Designing a minibinder against PAI 1

The target is the bacterial protease synthase and sporulation negative regulatory protein PAI 1.

Target sequence: MENFLIKECSLEDIEKIKYISEKTFYETFSNENTKEDMENYLKENFSYGQIESEMKNNGSRFYIVKNNEEVVAYMKLNFDKAQTEIGHNNTLEVQRIYVLQEYKSKHIGKMLMKKATEIGENNNLNYIWLGVWEQNINAIKFYEKQGFEKFDTHIFKLGEDEQTDNLMKLIL

Starting binder sequence: MKRRFSQEELLEIADELMEAFSPSQKERFRNFLIDYLDEHSGGGLDFESPESARKAIKFMILAMFPRN

Folding the sequences together gives this model.
Amino acid sequence: MENFLIKECSLEDIEKIKYISEKTFYETFSNENTKEDMENYLKENFSYGQIESEMKNNGSRFYIVKNNEEVVAYMKLNFDKAQTEIGHNNTLEVQRIYVLQEYKSKHIGKMLMKKATEIGENNNLNYIWLGVWEQNINAIKFYEKQGFEKFDTHIFKLGEDEQTDNLMKLIL
Amino acid sequence: MKRRFSQEELLEIADELMEAFSPSQKERFRNFLIDYLDEHSGGGLDFESPESARKAIKFMILAMFPRN
């Protein structure tokens, strides 16, 4: 029987965060890159050091979702100067919200977003915001159903790769 | 045959890839990379080519700033 529970993470959960972040990263980029390139990146153990650094940042919070003992999703929230962009005073950013492919139809994303909304309301924040690739239609529809509205666009350019992201917010 | 890329070489690759990133994003990644490389006495990583090094740095940036 499925039993989905959200847990706020501490440093004791670093191995769980490492596991789910690597697995969702692989699911996200496996079609764009060779298996060899992905394996080379992962064997350098960069994700452990990166995640540890992020978890030690007091302005960031991590949440996992467990189905019994299996970690199936995670979310990273940023406050204040931990946010990826300036100018969002008294808000929180949903920087990462990832659900394993096999669990995407189980309403886990909605569960996580509800948690983010509760946090924003309990802290009297002005709004919740996020960026999403303009061509990620399913994600955009999901955020719109949660009450998010597009308010800006941002060009993401990494080397020669260029993508347009929508900035979306949920006013609390 | 692998060769060693120094911290300066790897930071230069990162700066090039992140030319369009905000100053705070660049600083966050640079500080992470510097701290990571300090764990490797002498500060560097081995790659078969500049292209392999660039791909590795690109993945690290995407892991820190993933797209939704």

All structures and binding effects described here are computed predictions, not laboratory measurements.

1. What happens when the starting binder takes Q to Y at position 25, I to Y at 61, F to Y at 65 and R to P at 67? Predicted binding is much weaker. Originally, I61 in helix 3 rests on target L158, and R67 in the C-terminal tail pairs with target D165. The mutant cannot be placed reliably, so its contacts are unknown, though proline could not keep that salt bridge. The start remains the reference, the best design so far and the base for further mutations.

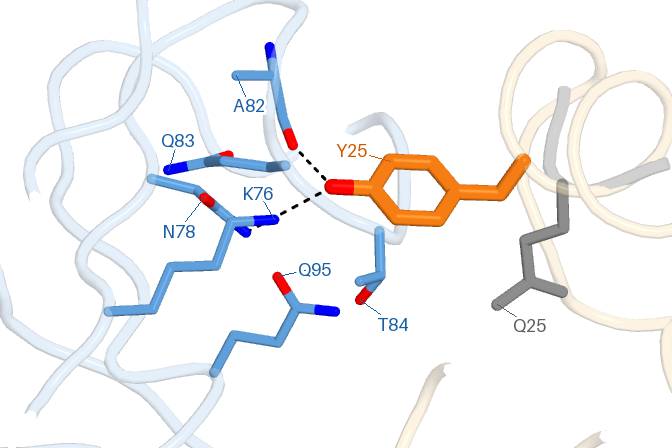
Q to Y at position 25 near target Q83 and T84, with the old side chain gray, the new one orange and target residues blue. Each close-up shows one of several predicted models, with close polar atoms joined by dashes; some don't hold up in repeat predictions, and the text doesn't count them.

2. How does the binder fare with R to Q at position 28, F to Y at 47 and I to V at 57? These mutations are predicted to improve binding, and all enter the reference. In helix 2, residue 28 trades a hydrogen bond to the target's K81 backbone for a light touch on A82. Binder Y47, in strand 2, just reaches target F46, while residue 57 has no lasting contact either way. Such faint contacts do not explain the gain.

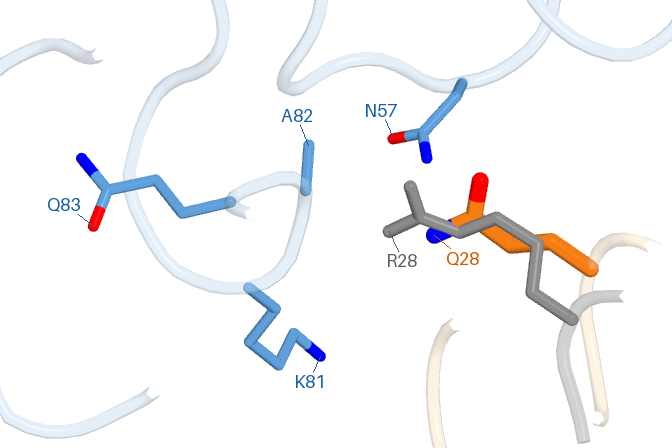
R to Q at position 28, with target K81, A82 and Q83.

3. What follows from D to Q at position 35, R to A at 54, K to R at 58 and A to I at 63? Binding is predicted to be far weaker. Along helix 3, A54 loses the salt bridge to target E160, R58 preserves the one to target D161, and I63 brings a branched side chain against target F25, Y41 and Q50. Binder Q35 only grazes the target. Lost charge pairing or crowding could be responsible.

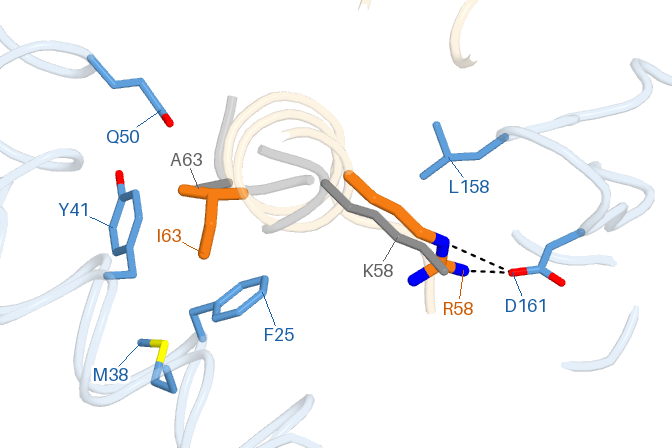
A to I at position 63 and K to R at 58, with target F25, Y41 and D161.

4. What about Y to F at position 36, L to M at 45, F to L at 65 and P to R at 66? This design is predicted to impair binding severely. The tail's P66 lies against target F29, R96 and Y98, whereas arginine leaves them to pair with D165. The binder shifts, and its residues 36 and 45 both come off target F46. Proline's rigid ring may help position the tail, although its effect is not isolated.

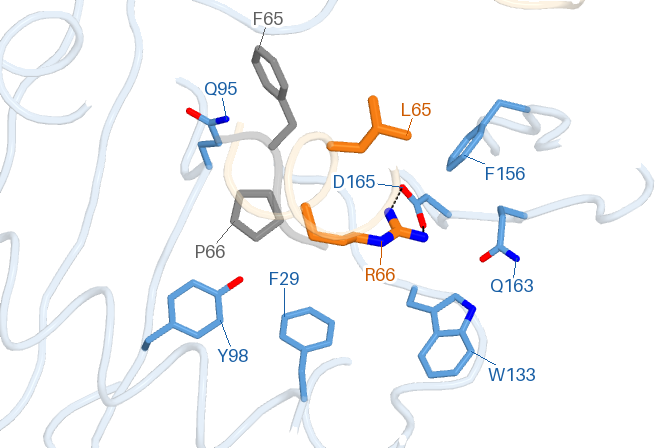
P to R at position 66 and F to L at 65, with target F29, Y98, F156 and D165.

5. What does L to F at position 62 do alone? It makes predicted binding much weaker. This helix 3 leucine nestles among target F25, F29 and L158, while phenylalanine meets F29 and F156. The binder moves, and its helix 2 loses contacts with target F46, G49 and Q50. Both side chains are hydrophobic, so the likely problem is the ring's size and shape.

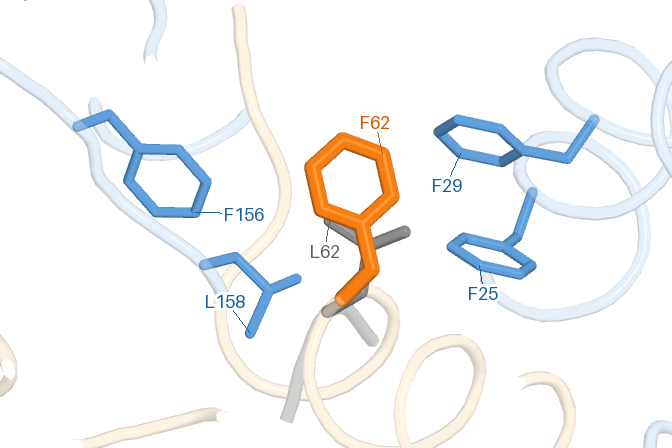
L to F at position 62 among target F25, F29, F156 and L158.

6. What comes of S to R at position 24, F to M at 59, M to K at 64 and N to Q at 68? Predicted binding is stronger, and this design becomes the reference. Where serine hardly reached the target, R24 in helix 2 lies along a target loop, hydrogen bonding to the backbone of D80, Q83 and E85. Binder K64 gains a salt bridge to target E54, despite the nearby positive charge of target R96. At the binder's tip, Q68 keeps hydrogen bonds to target W133 and Y143, bonds to the G131 backbone and presses against V132. Binder M59 settles among target F25, F29 and Y41. Several of these changes may contribute.

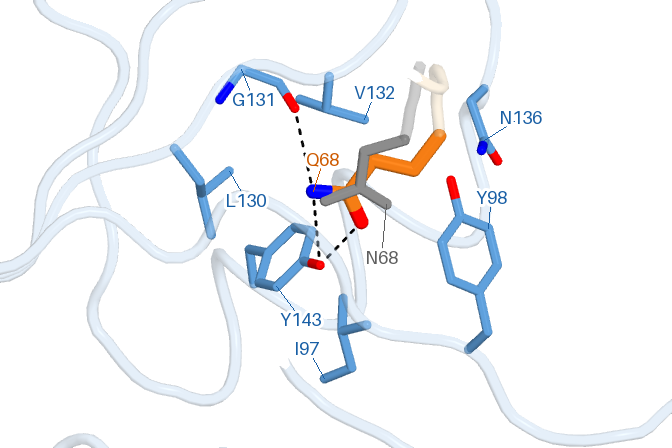
N to Q at position 68, with target G131, V132 and Y143.

7. How do R to S at position 24, Y to F at 36, R to E at 54 and Q to R at 68 compare with this reference? They are predicted to impair binding greatly. Binder S24 retains only a bond to the target's Q83 backbone, and R68 only its backbone pairing with target W133. Residue 36 keeps its partners, and residue 54 had little contact to lose, so positions 24 and 68 are the likelier causes.

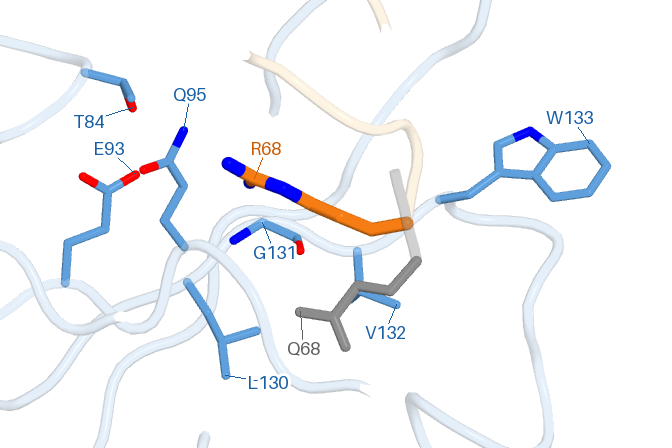
Q to R at position 68, with target G131, V132 and W133.

8. Does Q to V at position 28 change anything by itself? Yes, predicted binding is weaker. In the reference, this glutamine hydrogen bonds to the backbone of target A82 and Q83, which valine's side chain cannot do. Binder R24 also loses its packing against target T84 and I86, suggesting that these helix 2 neighbors hold the loop together.

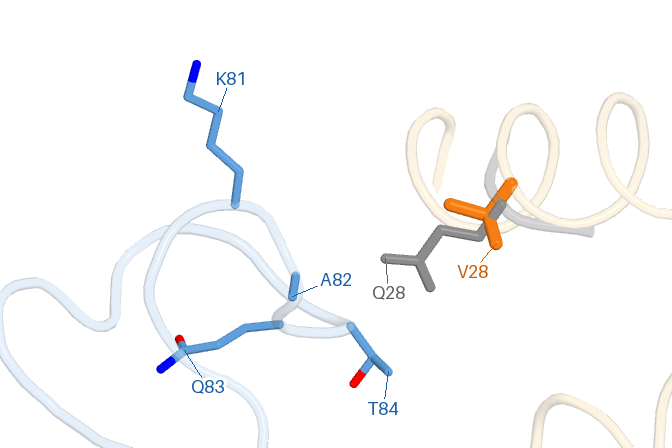
Q to V at position 28, with target A82, Q83 and T84.

9. What is the effect of Y to R at position 47, R to Y at 54 and K to E at 55? The combination is predicted to impair binding. Binder Y47 both leans on and hydrogen bonds to target E44, and arginine substitutes a salt bridge. In helix 3, E55 loses lysine's hydrogen bond to target N33, and Y54 finds no stable partner. The new charge pair apparently fails to offset the losses.

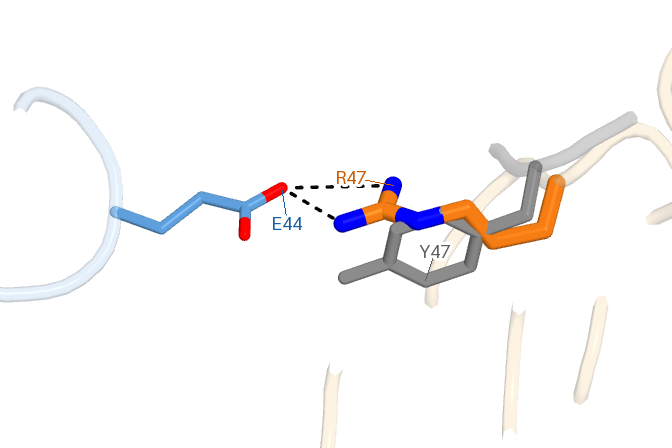
Y to R at position 47 beside target E44.

10. Where do L to F at position 17, A to M at 20, I to W at 61 and Q to M at 68 lead? They lead to far weaker predicted binding. Residue 17 in helix 1 loses its backbone bond to target G159, and binder residues 21, 61 and 62 leave target L158, which binder F17 now touches. Binder M68 gives up the bonds to target G131, W133 and Y143. Added bulk may disturb the hydrophobic cluster while the tail loses its polar anchor.

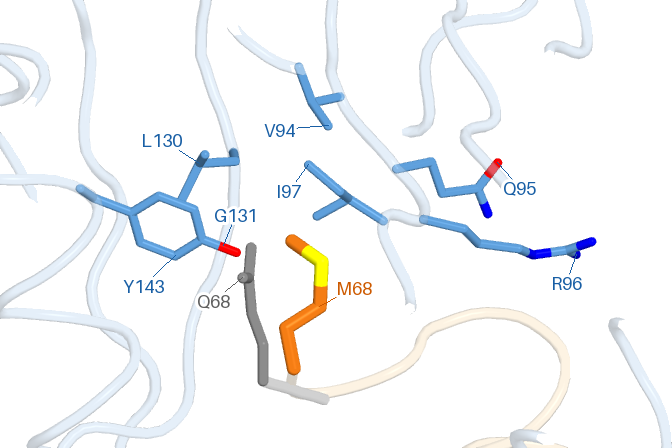
Q to M at position 68, with target I97, G131 and Y143.

11. What if Y to L at position 47 accompanies three reversions, R to S at 24, M to F at 59 and Q to N at 68? Predicted binding weakens sharply. The binder shifts, its S24 lets go of the target loop, and its L47 meets target Y41 instead of E44. Binder F59 loses target F29, and the shorter N68 still bonds to target G131 and Y143 but misses V132 and W133. The cost may be spread across these sites.

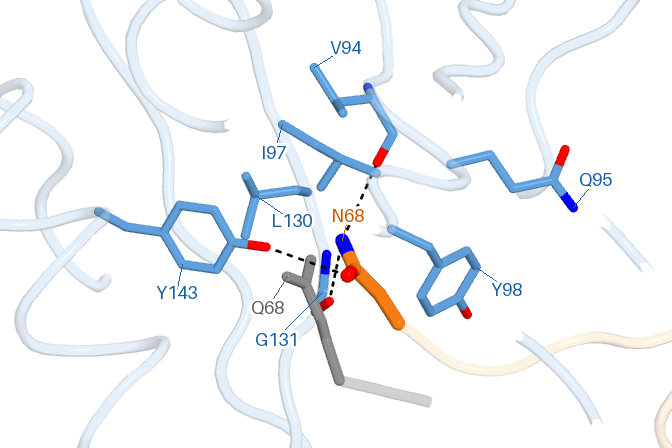
Q to N at position 68, with target L130, G131 and Y143.

12. How does a design with R to H at position 24, M to W at 59 and P to V at 66 perform? Its predicted binding is weaker. Binder H24 still bonds to the target loop, at K81 and Q83, but loses the backbone bonds to D80 and E85, perhaps through shorter reach. Binder V66 exchanges target Y98 for F29. Tryptophan at 59 touches more of the target than methionine, yet the design gains nothing overall.

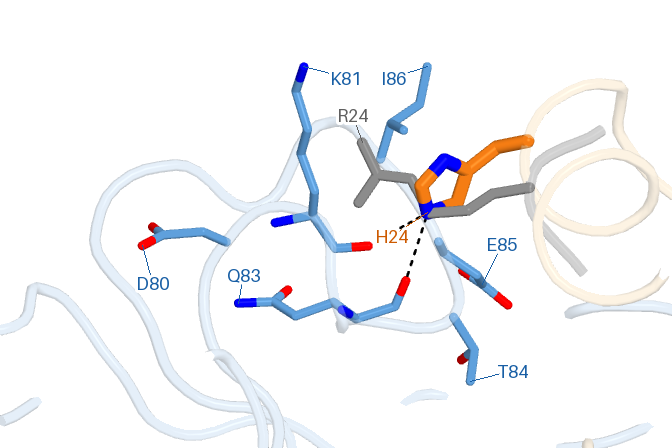
R to H at position 24, with target D80, K81, Q83 and E85.

13. What results from F to Y at position 21, R to G at 54 and R to A at 67? Binding is predicted to be much weaker. Binder R67 lies on target F156, hydrogen bonds to Q163 and pairs with D165, whereas alanine merely brushes Q163. The binder's loop residue 21 loses target L158, and its L17 loses the bond to target G159. Removing R67 is a plausible cause, though glycine could also loosen helix 3.

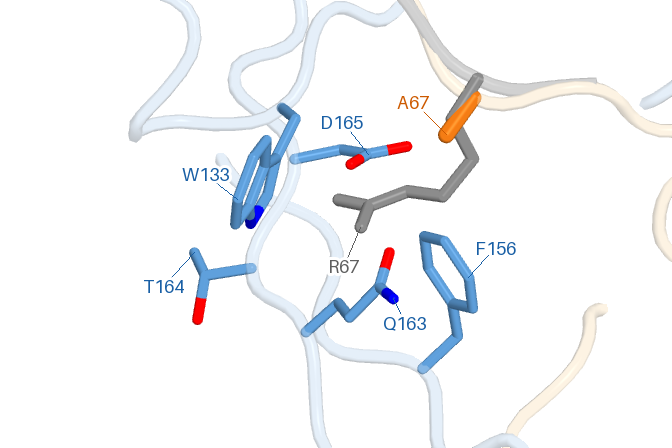
R to A at position 67, with target F156, Q163 and D165.

14. What do H to F at position 40, A to T at 56 and L to M at 62 bring? They are predicted to impair binding substantially. Binder residue 40, in helix 2, stays on target S47, and M62 keeps leucine's partners, target F29 and L158. Binder T56 now rests on target Y41, while binder Y47 loses its packing with target E44. These modest differences leave the large drop unexplained.

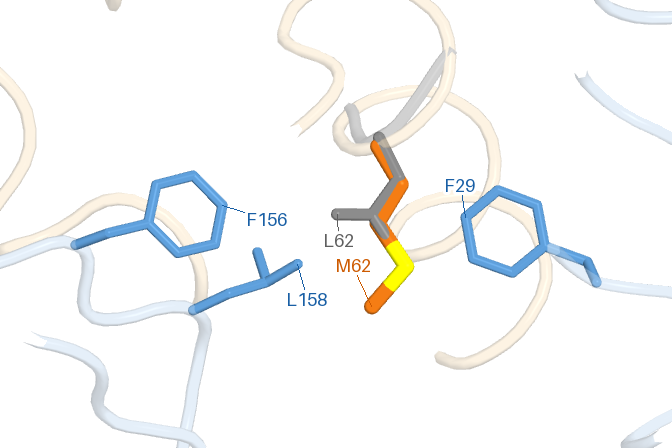
L to M at position 62, with target F29, F156 and L158.

15. How about H to Y at position 40, L to G at 62 and A to S at 63? Predicted binding is far weaker. Binder G62 has no side chain to fill the space by target F29 and L158, and Y40 leaves target S47. Binder S63 hydrogen bonds to target N45 but loses F25. A new salt bridge from binder K58 to target E160 seems unable to replace the hydrophobic packing.

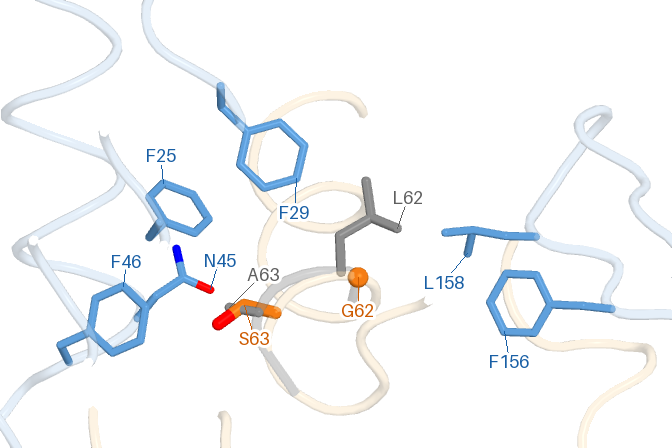
A to S at position 63 and L to G at 62, with target F25, F29, N45 and L158.

16. What happens with Q to N at position 25, L to E at 45 and R to E at 67? A large loss of binding is predicted, and no dependable bound arrangement emerges. In the reference, binder Q25 touches target T84, L45 sits near target E44, and R67 pairs with target D165. Both new glutamates would face acidic residues, so repulsion is a reasonable guess.

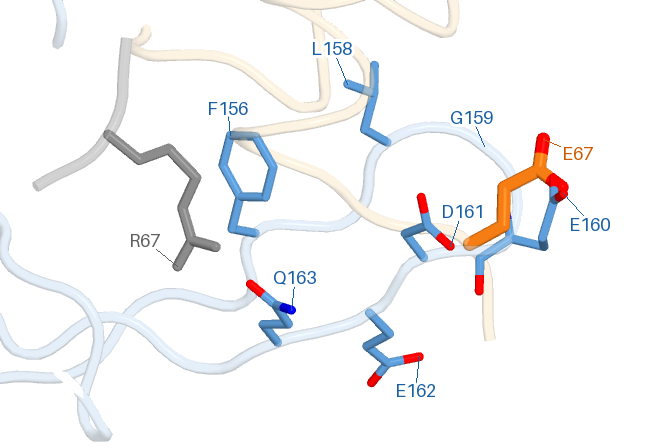
R to E at position 67, overlaid on the reference's pose, with target F156, D161 and Q163.

17. What does I to V at position 61 do on its own? It is predicted to improve binding and is carried into the reference. The smaller side chain still rests on target L158, while binder F32, D35 and A63 gain contacts with target E54, Q50 and F46, respectively. Trimming this helix 3 residue may let the binder settle more closely elsewhere.

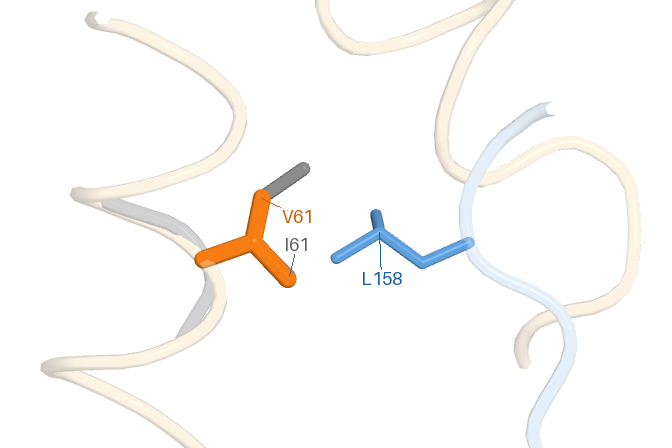
I to V at position 61 beside target L158.

18. And what does R to S at position 24 do alone? Predicted binding becomes weaker. Serine only skims target K81 and Q83, losing arginine's backbone hydrogen bonds and packing along the loop. A new bond from binder Q25 to the target's T84 backbone apparently does not compensate. This isolates a benefit of arginine, probably from its reach and hydrogen bond donors.

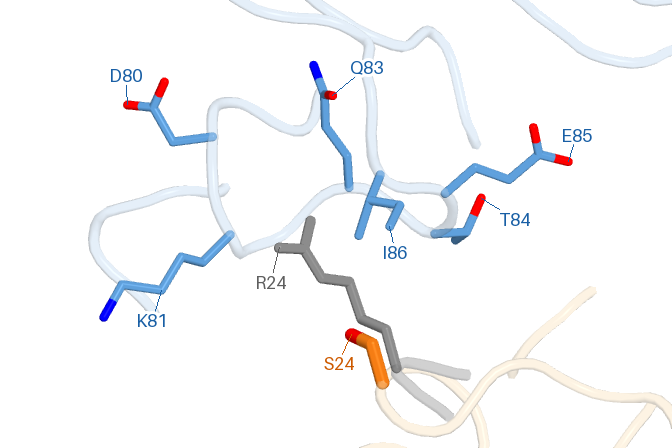
R to S at position 24, with target D80, K81, Q83 and E85.

Design 17 is the best overall, with much stronger predicted binding than the start. It combines the mutations of designs 2, 6 and 17, giving the binder R24, Q28, Y47, V57, M59, V61, K64 and Q68.

Final binder sequence: MKRRFSQEELLEIADELMEAFSPRQKEQFRNFLIDYLDEHSGGGLDYESPESARKAVKMMVLAKFPRQ

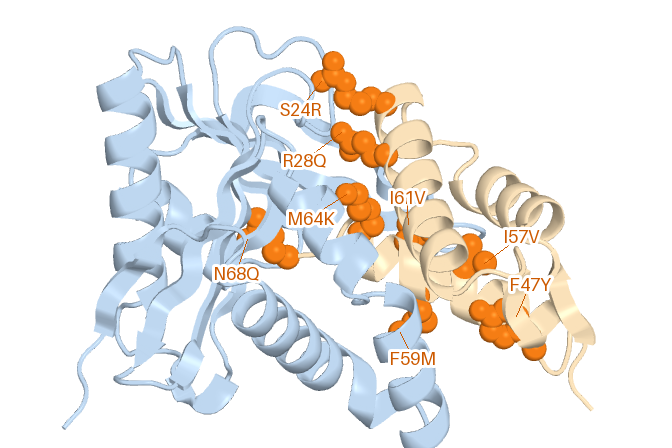
The final complex, with the target pale blue, the binder pale orange and side chains that differ from the start as orange spheres.

What, then, does this target want from a binder? The predictions favor a closely fitted hydrophobic face on helix 3, with M59, V61, L62 and A63 against the patch formed by target F25, F29, Y41, F156 and L158. Single mutations support valine over isoleucine at 61 and leucine over phenylalanine at 62. Every design replacing L62 or A63 has much weaker predicted binding, though most carry other mutations too.

Around this core, the predictions favor long polar side chains that reach the target's backbone. Binder R24 and Q28, each supported by a single mutation, hold the target loop from D80 to I86. Evidence for the tail comes from combined mutations and points to proline at 66, arginine at 67 facing target D165, and glutamine at 68 bonding to target G131 and Y143. With the same caveat, binder Y47 suits target E44 and binder K64 suits target E54.

The predictions argue against aromatic bulk at binder positions 61 and 62, stripping the side chain from 62, shortening R24, making 28 or 68 nonpolar, and placing acidic residues opposite target E44 or D165.